# A Nanobody Against an Ankyrin Repeat Protein, Read Through Its Side Chains

A phenylalanine near the end of the target chain gives this binding site its character. It is large, flat and nonpolar, and it sits on a helix where several parts of the binder converge. The target is an ankyrin repeat domain-containing protein from Burkholderia, and the sequence used may be one domain of it. Ankyrin repeats are stacked helical motifs that commonly mediate contacts between proteins. The binder is a nanobody, a single antibody domain that recognizes its target mainly through three loops, CDR1 to CDR3.

Structures and outcomes alike are computed from modelled interfaces, not measured at the bench.

Target sequence: MHDAILEDGSEIFEKVLSWYSSRGVVDDPDINGITPLSSALKFGKVERVERLIDSGANMLSVASNGVTPIKQALYCLEGEDVAISELDVLFKKGIAVSSSEIQDLVESAVFLGKKKVSKWIEDNVRLG

Starting binder sequence: QVQLVESGGGLVQAGDSLTLSCAASGRTSGIKIAGWFRQHPGKEREFVASIDVDDGTTYYADSVKGRFTISRDDVKNMVYLQMNSLKPEDTAVYYCAAAVAIEIGGDPWYQIYWGQGTQVTVSS

The two are predicted to dock like this:
Amino acid sequence: MHDAILEDGSEIFEKVLSWYSSRGVVDDPDINGITPLSSALKFGKVERVERLIDSGANMLSVASNGVTPIKQALYCLEGEDVAISELDVLFKKGIAVSSSEIQDLVESAVFLGKKKVSKWIEDNVRLG
Amino acid sequence: QVQLVESGGGLVQAGDSLTLSCAASGRTSGIKIAGWFRQHPGKEREFVASIDVDDGTTYYADSVKGRFTISRDDVKNMVYLQMNSLKPEDTAVYYCAAAVAIEIGGDPWYQIYWGQGTQVTVSS
Repeated sequence: MHDAILEDGSEIFEKVLSWYSSRGVVDDPDINGITPLSSALKFGKVERVERLIDSGANMLSVASNGVTPIKQALYCLEGEDVAISELDVLFKKGIAVSSSEIQDLVESAVFLGKKKVSKWIEDNVRLG
Repeated sequence: QVQLVESGGGLVQAGDSLTLSCAASGRTSGIKIAGWFRQHPGKEREFVASIDVDDGTTYYADSVKGRFTISRDDVKNMVYLQMNSLKPEDTAVYYCAAAVAIEIGGDPWYQIYWGQGTQVTVSS
């Protein structure tokens, strides 16, 4: 599953995803304890993030390094616009996070210098 | 891994200055962002200041802009927070934090590491 996350062609990804989904193992971690969802989030594969979630990936799963999917979206390697797209997918798919977790996400984004991300969360998530 | 140790906290009066220090040790070559958070009594931890290790860009919370200055000594792996014109509202436990790229399976994976915290108390 994990090698398919980085595959250029969506056909290979979809075949591998179908195999894992049919066996209920879409969240199975690799040898390093990293889930497919965390890997897709890290590398900015937004469409594959959405496909994994739609196939039953757990948005609250914690990688072996202690990083949650919502934090992994923040740590995306592809920049703030992609990180925002990933966060948008997670929230639109109904990720269950507390107000304190949302506040921690805002503070972490500011710490990392990700001002677009922090503003997006304030404007689109924290309806306050 | 990375260990962060804060020092320099204490009790001061309003208007005083104080410098916090954070010593980083361990696998420090992966540190990309370093900085400070604080936690007021009964409140959640909030961002104070950060510095990008590569280009030196700094960020500050609005509540501390113009009063606090973050700096670093990359030779010593030290990060400093100079706090001027302290107010009672600055009373908090101050935490050093570092965003670190840790190699896992040949790829960098980011994680935030935290110090144990140092108490700053500003009396009126």

Numbering runs sequentially along each chain, so binder positions do not follow an antibody numbering scheme.

The phenylalanine is target Phe111. In the starting model, binder residues Ile33, Phe37, Phe47, Ser50, Ala97 and Ile112 all pack against it. The side chain of Ser50 also hydrogen-bonds to the backbone of Phe111, and the backbone of Phe47 hydrogen-bonds to target Glu107. Further along, binder Trp109 lies among target Ile34, Ser38, Ser39, Lys42 and Gln72, and the side chain of Gln111 hydrogen-bonds to the backbone of target Asn65. The starting design is the first reference, and each round is compared with the reference of the moment.

## Round 1: Tyr110 to Asp

This substitution is in CDR3. Carrying Tyr110 to Asp, the complex with the target is predicted to be about as stable as the reference, so the starting design stays in place. Tyr110 packs on target Tyr75 and Leu77; Asp110 keeps Tyr75 but loses Leu77. Elsewhere, binder Glu44 and Arg45 gain salt bridges with target Arg126 and Glu107, while the hydrogen bonds made by Phe47 and Ser50 disappear. A plausible inference is that these gains and losses roughly cancel.

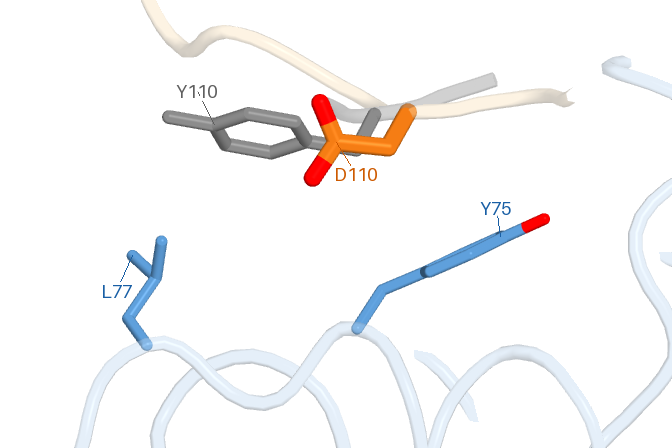
Close-up of Tyr110 to Asp near target Tyr75 and Leu77, with the old side chain in gray, the new one in orange and the target's residues in blue. Only one of the repeated predictions is pictured each time, with dashes for its possible hydrogen bonds; the text goes by what most predictions agree on, which may be fewer bonds.

## Round 2: Ala97 to Ser and Gln111 to Tyr

Both substitutions are in CDR3. Adding Ala97 to Ser and Gln111 to Tyr should, by prediction, make binding much weaker, and neither is kept. In the reference, Ala97 packs on target Phe111 and the Gln111 side chain hydrogen-bonds to the backbone of Asn65. The model finds no dependable placement for the double variant, so its new contacts cannot be read. Tyrosine may simply be too bulky for the place glutamine occupies, but the two changes are not separated here.

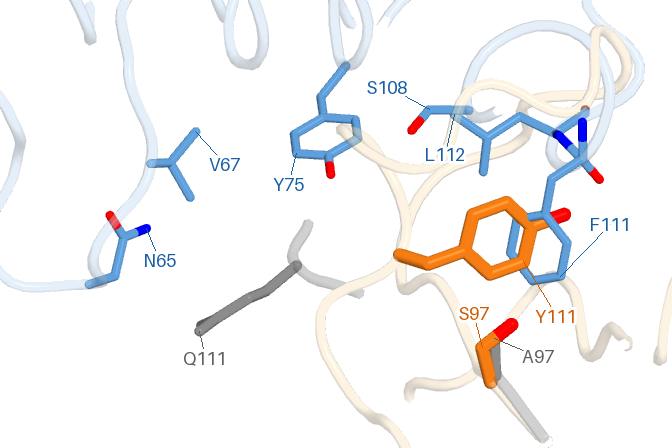
Close-up of Ala97 to Ser and Gln111 to Tyr, the variant laid onto the earlier design's pose, with target Asn65, Val67, Tyr75, Ser108, Phe111 and Leu112.

## Round 3: Ile33 to Val and Ile112 to Phe

The first substitution is in CDR1, the second in CDR3. Honestly, the Ile33 to Val, Ile112 to Phe mutant looks like an improvement in the prediction, and it becomes the new reference. Val33 keeps the contacts of Ile33, packing on target Phe111 and Leu112. Position 112 changes more: isoleucine packs only on Phe111, whereas phenylalanine also reaches Tyr75, Ser108 and Leu112. The larger aromatic side chain probably helps by covering more of this surface, although the pair was tried together and neither change can claim the gain alone.

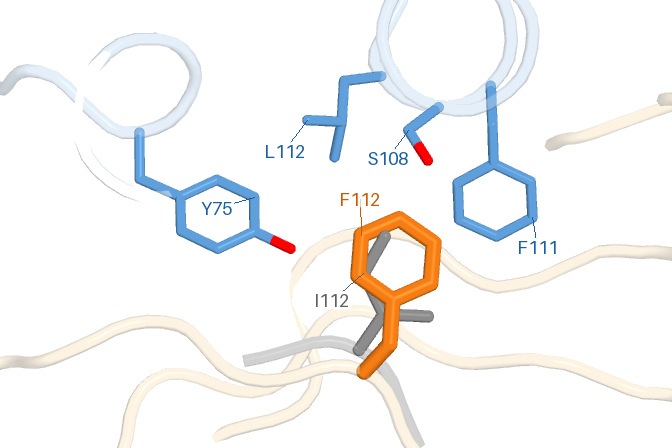
Close-up of Ile112 to Phe with target Tyr75, Ser108, Phe111 and Leu112.

## Round 4: Ser50 to Tyr and Phe112 to Ile

Ser50 belongs to CDR2; Phe112 is the CDR3 residue just introduced. When Ser50 to Tyr and Phe112 to Ile are introduced together, the complex with the target is predicted to be much weaker, and the reference is unchanged. Tyr50 still packs on target Phe111 and adds Gly113, but the serine's hydrogen bond to the Phe111 backbone is gone. Ile112 keeps Ser108 and Phe111 while losing Tyr75 and Leu112. Phe47 also gives up its backbone hydrogen bond to Glu107 and its packing on Phe111. The lost contacts fit the prediction, but the pairing hides which substitution matters more.

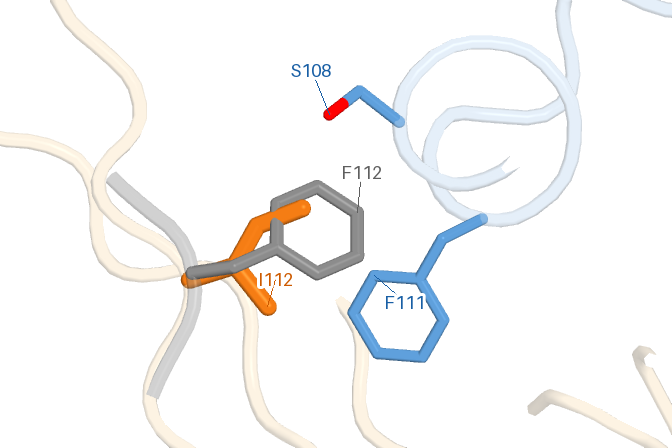
Close-up of Phe112 to Ile, the old binder laid onto the new pose, with target Ser108 and Phe111.

## Round 5: Trp109 to Lys

Trp109 is the CDR3 residue lying among target Ile34, Ser38, Ser39, Lys42 and Gln72. Trp109 to Lys yields a binder that, compared to the reference, is predicted to grip the target far less firmly, so tryptophan stays. The lysine variant has no trustworthy modelled placement, and no replacement contacts can be described. The likely problem is the loss of tryptophan's broad aromatic surface, which a slender, charged chain cannot replace.

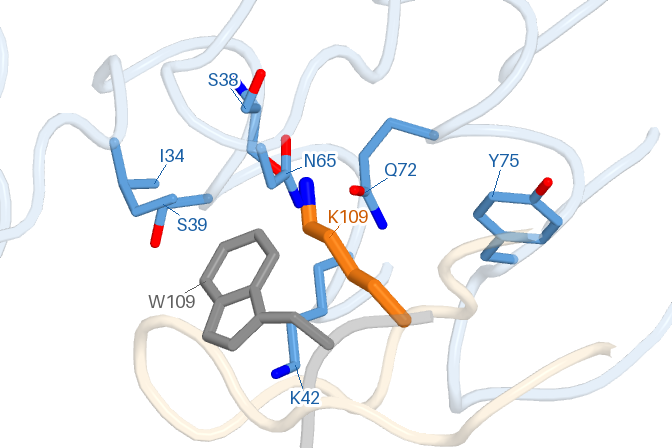
Close-up of Trp109 to Lys, the variant laid onto the earlier design's pose, with target Ile34, Ser38, Ser39, Lys42, Asn65, Gln72 and Tyr75.

## Round 6: Phe112 to Lys

Here the CDR3 phenylalanine is exchanged for a positive charge. If the binder is given Phe112 to Lys, it will likely bind the target much worse, and the reference holds. Phe112 packs on target Tyr75, Ser108, Phe111 and Leu112. Lys112 instead forms a salt bridge with Asp104 and a hydrogen bond to Ser108. Around it, Val33 loses Leu112 and Phe47 loses its backbone hydrogen bond to Glu107. The new polar contacts apparently do not repay the nonpolar packing that is lost.

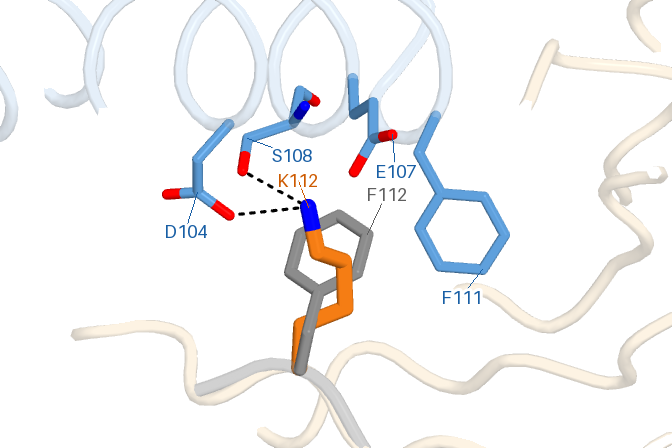
Close-up of Phe112 to Lys, the old binder laid onto the new pose, with target Asp104, Glu107, Ser108 and Phe111.

## Round 7: Ala34 to Gly

Ala34 is in CDR1, at the margin of the contact with target Phe111. Carrying Ala34 to Gly, the complex with the target is expected to be about as stable as the reference, which is retained. Alanine only grazes Phe111, and glycine does the same. Removing one small methyl group probably costs little where so little contact existed.

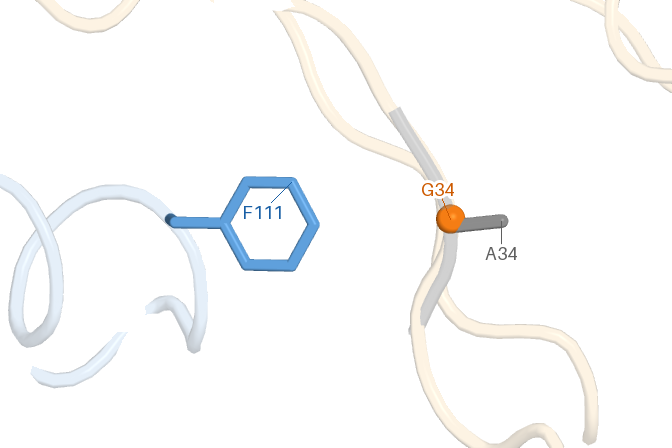
Close-up of Ala34 to Gly with target Phe111.

## Round 8: Phe112 to Trp

This substitution keeps an aromatic side chain in CDR3 but makes it larger. Adding Phe112 to Trp to the binder should, according to the model, make binding much weaker, so phenylalanine remains. Trp112 still packs on target Tyr75, Phe111 and Leu112 and gains a hydrogen bond to Tyr75, but it loses Ser108. Its neighbors also suffer: Trp109 loses Ser38 and Ser39, and binder Asp107 loses target Phe43. Tryptophan's extra size may be disturbing the rest of the loop.

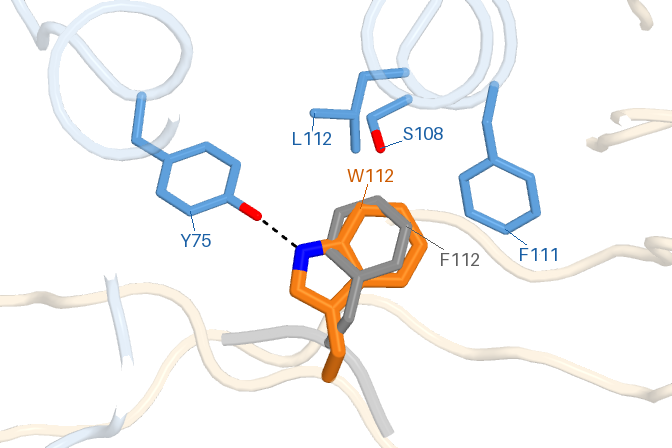
Close-up of Phe112 to Trp with target Tyr75, Ser108, Phe111 and Leu112.

## Round 9: Ala99 to Ile

Ala99 is a small CDR3 residue that only brushes target Phe111 and Leu112. Honestly, the Ala99 to Ile mutant looks like an improvement in the computed comparison, and it is carried forward as the new reference. Ile99 packs properly on Tyr75, Phe111 and Leu112. Some contacts are given up in exchange: Val33 loses Leu112, Phe112 loses Tyr75, and binder Asp107 loses target Phe43. The larger nonpolar side chain probably more than makes up for them.

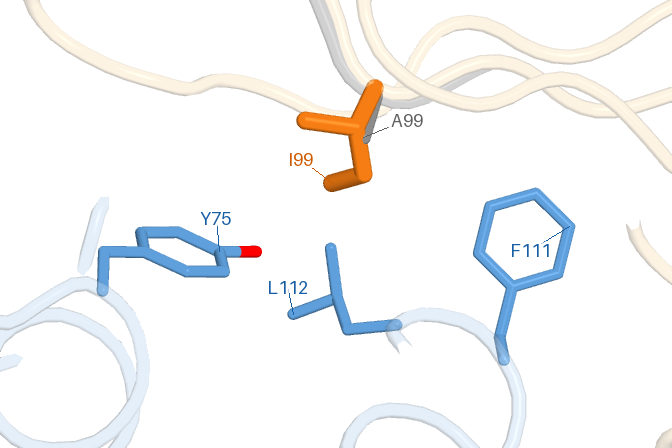
Close-up of Ala99 to Ile with target Tyr75, Phe111 and Leu112.

## Round 10: Ala97 to Arg and Phe112 to Asn

Both substitutions are in CDR3, and both replace a nonpolar side chain with a polar one. When Ala97 to Arg and Phe112 to Asn are introduced, the complex with the target is predicted to be weaker, and the reference is kept. Arg97 packs on target Ser108 and Phe111 and hydrogen-bonds to Ser108, but it brings a positive charge close to Lys71. Asn112 has only a glancing contact with Tyr75, where phenylalanine had packed on Ser108 and Phe111. That lost packing is a likely contributor, though the round cannot divide the cost between the two positions.

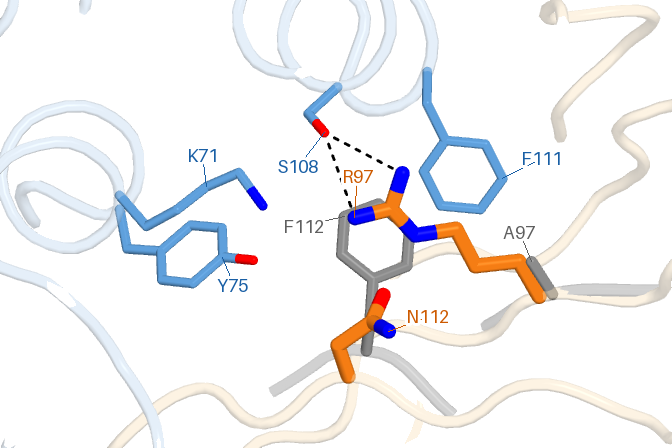
Close-up of Ala97 to Arg and Phe112 to Asn with target Lys71, Tyr75, Ser108 and Phe111.

## Round 11: Ile102 to Val and Tyr110 to Leu

Both positions are in CDR3, but only Tyr110 touches the target steadily. Ile102 to Val with Tyr110 to Leu yields a binder that, compared to the reference, is predicted to grip the target about as firmly; the reference stays. Position 102 has no lasting target contact before or after. Leu110 packs on Tyr75, as tyrosine did. Leucine's nonpolar side chain appears to be an adequate stand-in.

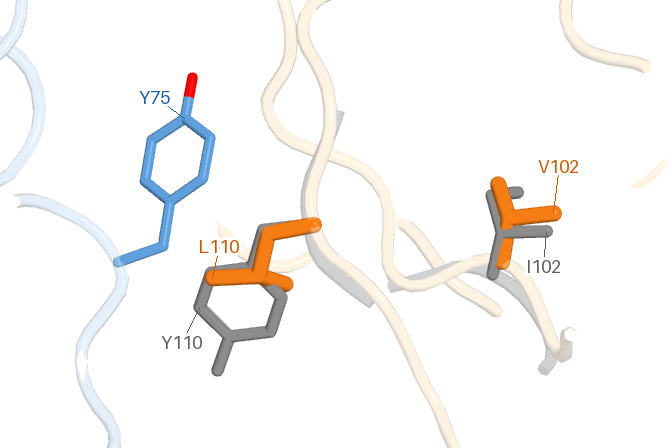
Close-up of Ile102 to Val and Tyr110 to Leu with target Tyr75.

## Round 12: Trp109 to Gly

This substitution removes the whole CDR3 tryptophan side chain. If the binder is given Trp109 to Gly, it will likely bind the target much worse, and it is not adopted. Trp109 packs on target Ile34, Ser38, Lys42 and Gln72; Gly109 merely skims Asn65 and Val67. New polar contacts do appear, including a salt bridge between binder Asp107 and target Lys42, but the backbone hydrogen bond from Pro108 to Lys42 is lost. As with lysine here, the missing aromatic surface is the simplest explanation.

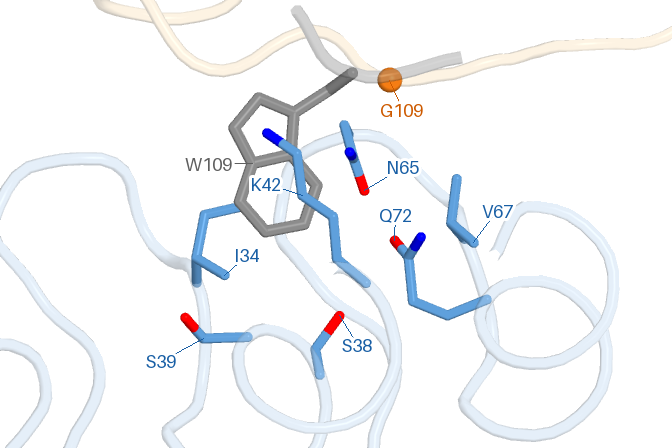
Close-up of Trp109 to Gly with target Ile34, Ser38, Ser39, Lys42, Asn65, Val67 and Gln72.

## Round 13: Tyr110 to Leu

The CDR3 leucine substitution now stands alone. Carrying Tyr110 to Leu, the complex with the target is predicted to be about as stable as the reference, which is left as it was. Both side chains pack on target Tyr75. The tyrosine's hydroxyl group therefore seems to add little at this spot.

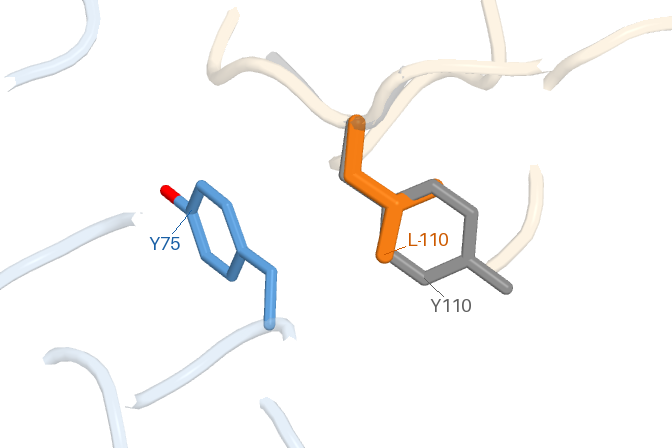
Close-up of Tyr110 to Leu with target Tyr75.

## Round 14: Val33 to Ile and Phe112 to Ile

These substitutions restore the starting residues in CDR1 and CDR3 while Ile99 remains. Adding Val33 to Ile and Phe112 to Ile to the binder should make binding weaker, the model suggests, so the reference keeps Val33 and Phe112. Ile33 packs on target Phe111 and gains Leu112. Ile112, however, only skirts Tyr75 and loses the packing on Ser108 and Phe111 that phenylalanine provided. That loss is the probable cause, but the two changes again arrive together.

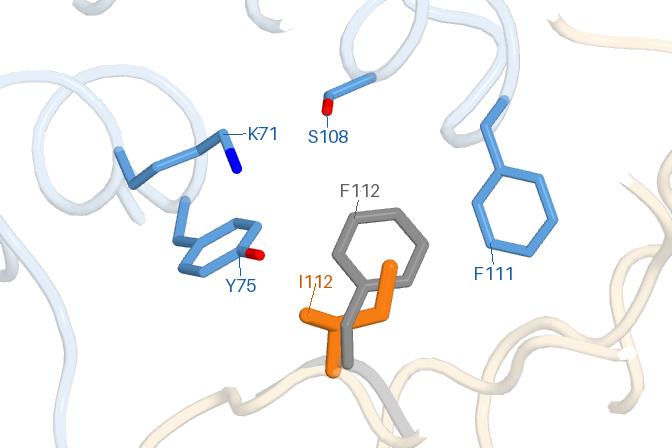
Close-up of Phe112 to Ile with target Lys71, Tyr75, Ser108 and Phe111.

## Round 15: Gly35 to Ser

Gly35 is in CDR1 and makes only slight contact with target Phe111. Honestly, the Gly35 to Ser mutant looks like a large step backward in the prediction, and glycine is retained. The model cannot place the variant reliably, so the contacts do not explain the result. One cautious inference is that there is little room here for any side chain, even a small one.

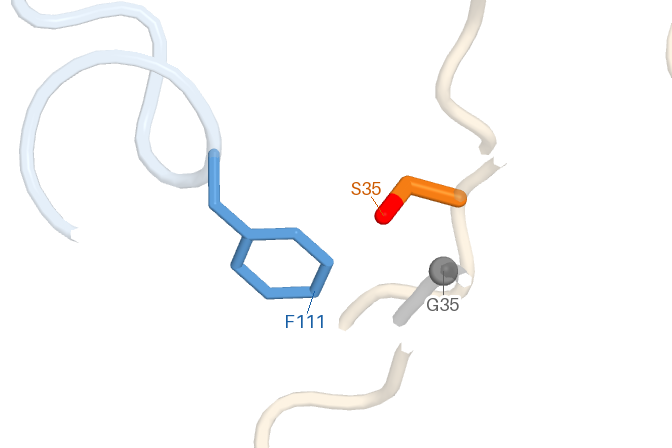
Close-up of Gly35 to Ser with target Phe111.

## Round 16: Gln111 to Asp

Gln111 is a CDR3 residue that packs on target Asn65 in the current reference. When Gln111 to Asp is introduced, the complex with the target is predicted to be much weaker, and the reference does not change. Asp111 holds no steady contact with the target. Ile99 also loses Tyr75, and Phe47 loses its backbone hydrogen bond to Glu107, while Arg45 gains a salt bridge with that same glutamate. Aspartate is shorter than glutamine and negatively charged, and its reach may be insufficient.

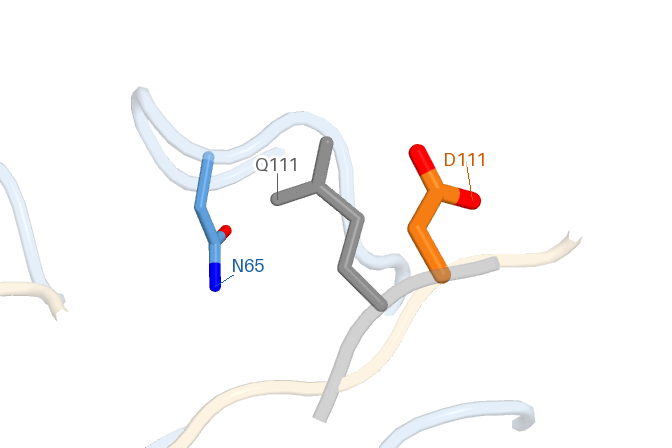
Close-up of Gln111 to Asp with target Asn65.

## Round 17: Pro108 to Tyr and Tyr110 to Leu

Both substitutions are in CDR3, on either side of Trp109. Pro108 to Tyr with Tyr110 to Leu yields a binder that, compared to the reference, is predicted to grip the target just about as firmly, and the reference stands. The backbone of residue 108 hydrogen-bonds to target Lys42 with either side chain, and Leu110 packs on Tyr75 as before. Because the contact at 108 comes from the backbone, changing the side chain probably matters little.

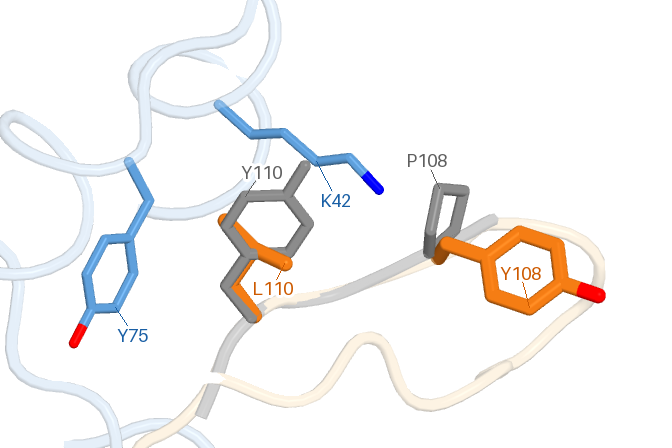
Close-up of Pro108 to Tyr and Tyr110 to Leu with target Lys42 and Tyr75.

## Round 18: Phe112 to His

This CDR3 substitution keeps an aromatic ring but makes it smaller and more polar. If the binder is given Phe112 to His, it will likely bind the target worse, so phenylalanine stays. His112 still packs on target Phe111 but loses Ser108, while Val33 gains Leu112. Histidine's greater polarity may suit this largely nonpolar patch less well.

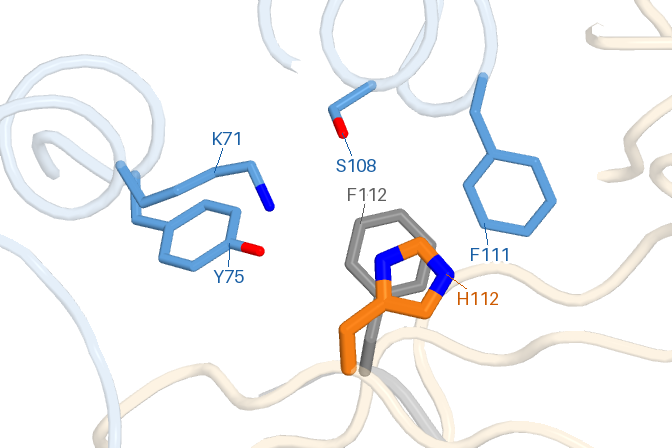
Close-up of Phe112 to His with target Lys71, Tyr75, Ser108 and Phe111.

## The best design

The overall best is the reference set in round 9. It differs from the start by Ile33 to Val, Ala99 to Ile and Ile112 to Phe, and it is predicted to bind better than the starting design.

Best binder sequence: QVQLVESGGGLVQAGDSLTLSCAASGRTSGIKVAGWFRQHPGKEREFVASIDVDDGTTYYADSVKGRFTISRDDVKNMVYLQMNSLKPEDTAVYYCAAIVAIEIGGDPWYQFYWGQGTQVTVSS

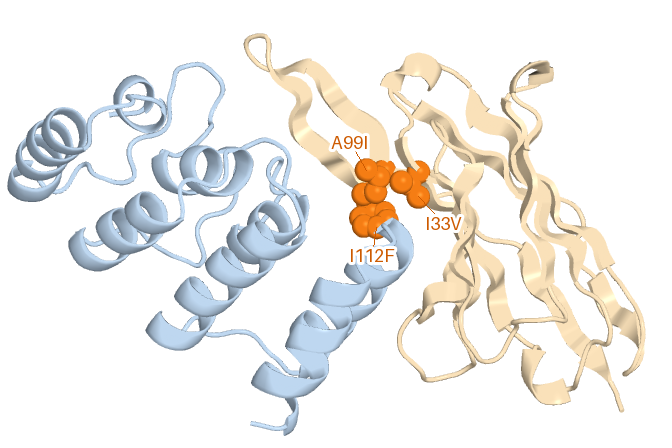
The whole final complex, with the target in pale blue, the binder in pale orange and the side chains that differ from the start as orange spheres.

## What this target wants from a binder

The predictions favor a nonpolar surface against target Phe111 and its neighbors. Position 112 is best filled by phenylalanine. Lysine, tryptophan and histidine are each predicted to be worse there on their own, while isoleucine and asparagine fare worse in pairs. Size, shape and polarity all seem to count, and an added hydrogen bond or salt bridge does not rescue a poor fit. At position 99, isoleucine is favored over alanine. Valine at 33 belongs to the best design, but its own contribution was never isolated.

The second anchor is Trp109, set among Ile34, Ser38, Lys42 and Gln72. Both replacements tried, lysine and glycine, are predicted to be much worse, so a large aromatic side chain is the safe choice. Gln111, beside Asn65, is also best kept: aspartate is predicted to be much worse, and tyrosine fails alongside a second change. Gly35 should remain glycine on present evidence.

Other positions offer freedom. Position 110 accepts tyrosine, leucine or, in the starting background, aspartate with little predicted change. Alanine or glycine serves at 34, and the changes at 102 and 108 appear tolerable beside Leu110.

Caution suits Ala97 and Ser50, whose replacements fared worse only in combination with others. It also suits new salt bridges. The one between Arg45 and Glu107 appears in several much weaker variants, and in one roughly equal to its reference, always as the backbone hydrogen bond from Phe47 to Glu107 disappears. A new charged contact is therefore no sign, by itself, of a better binder.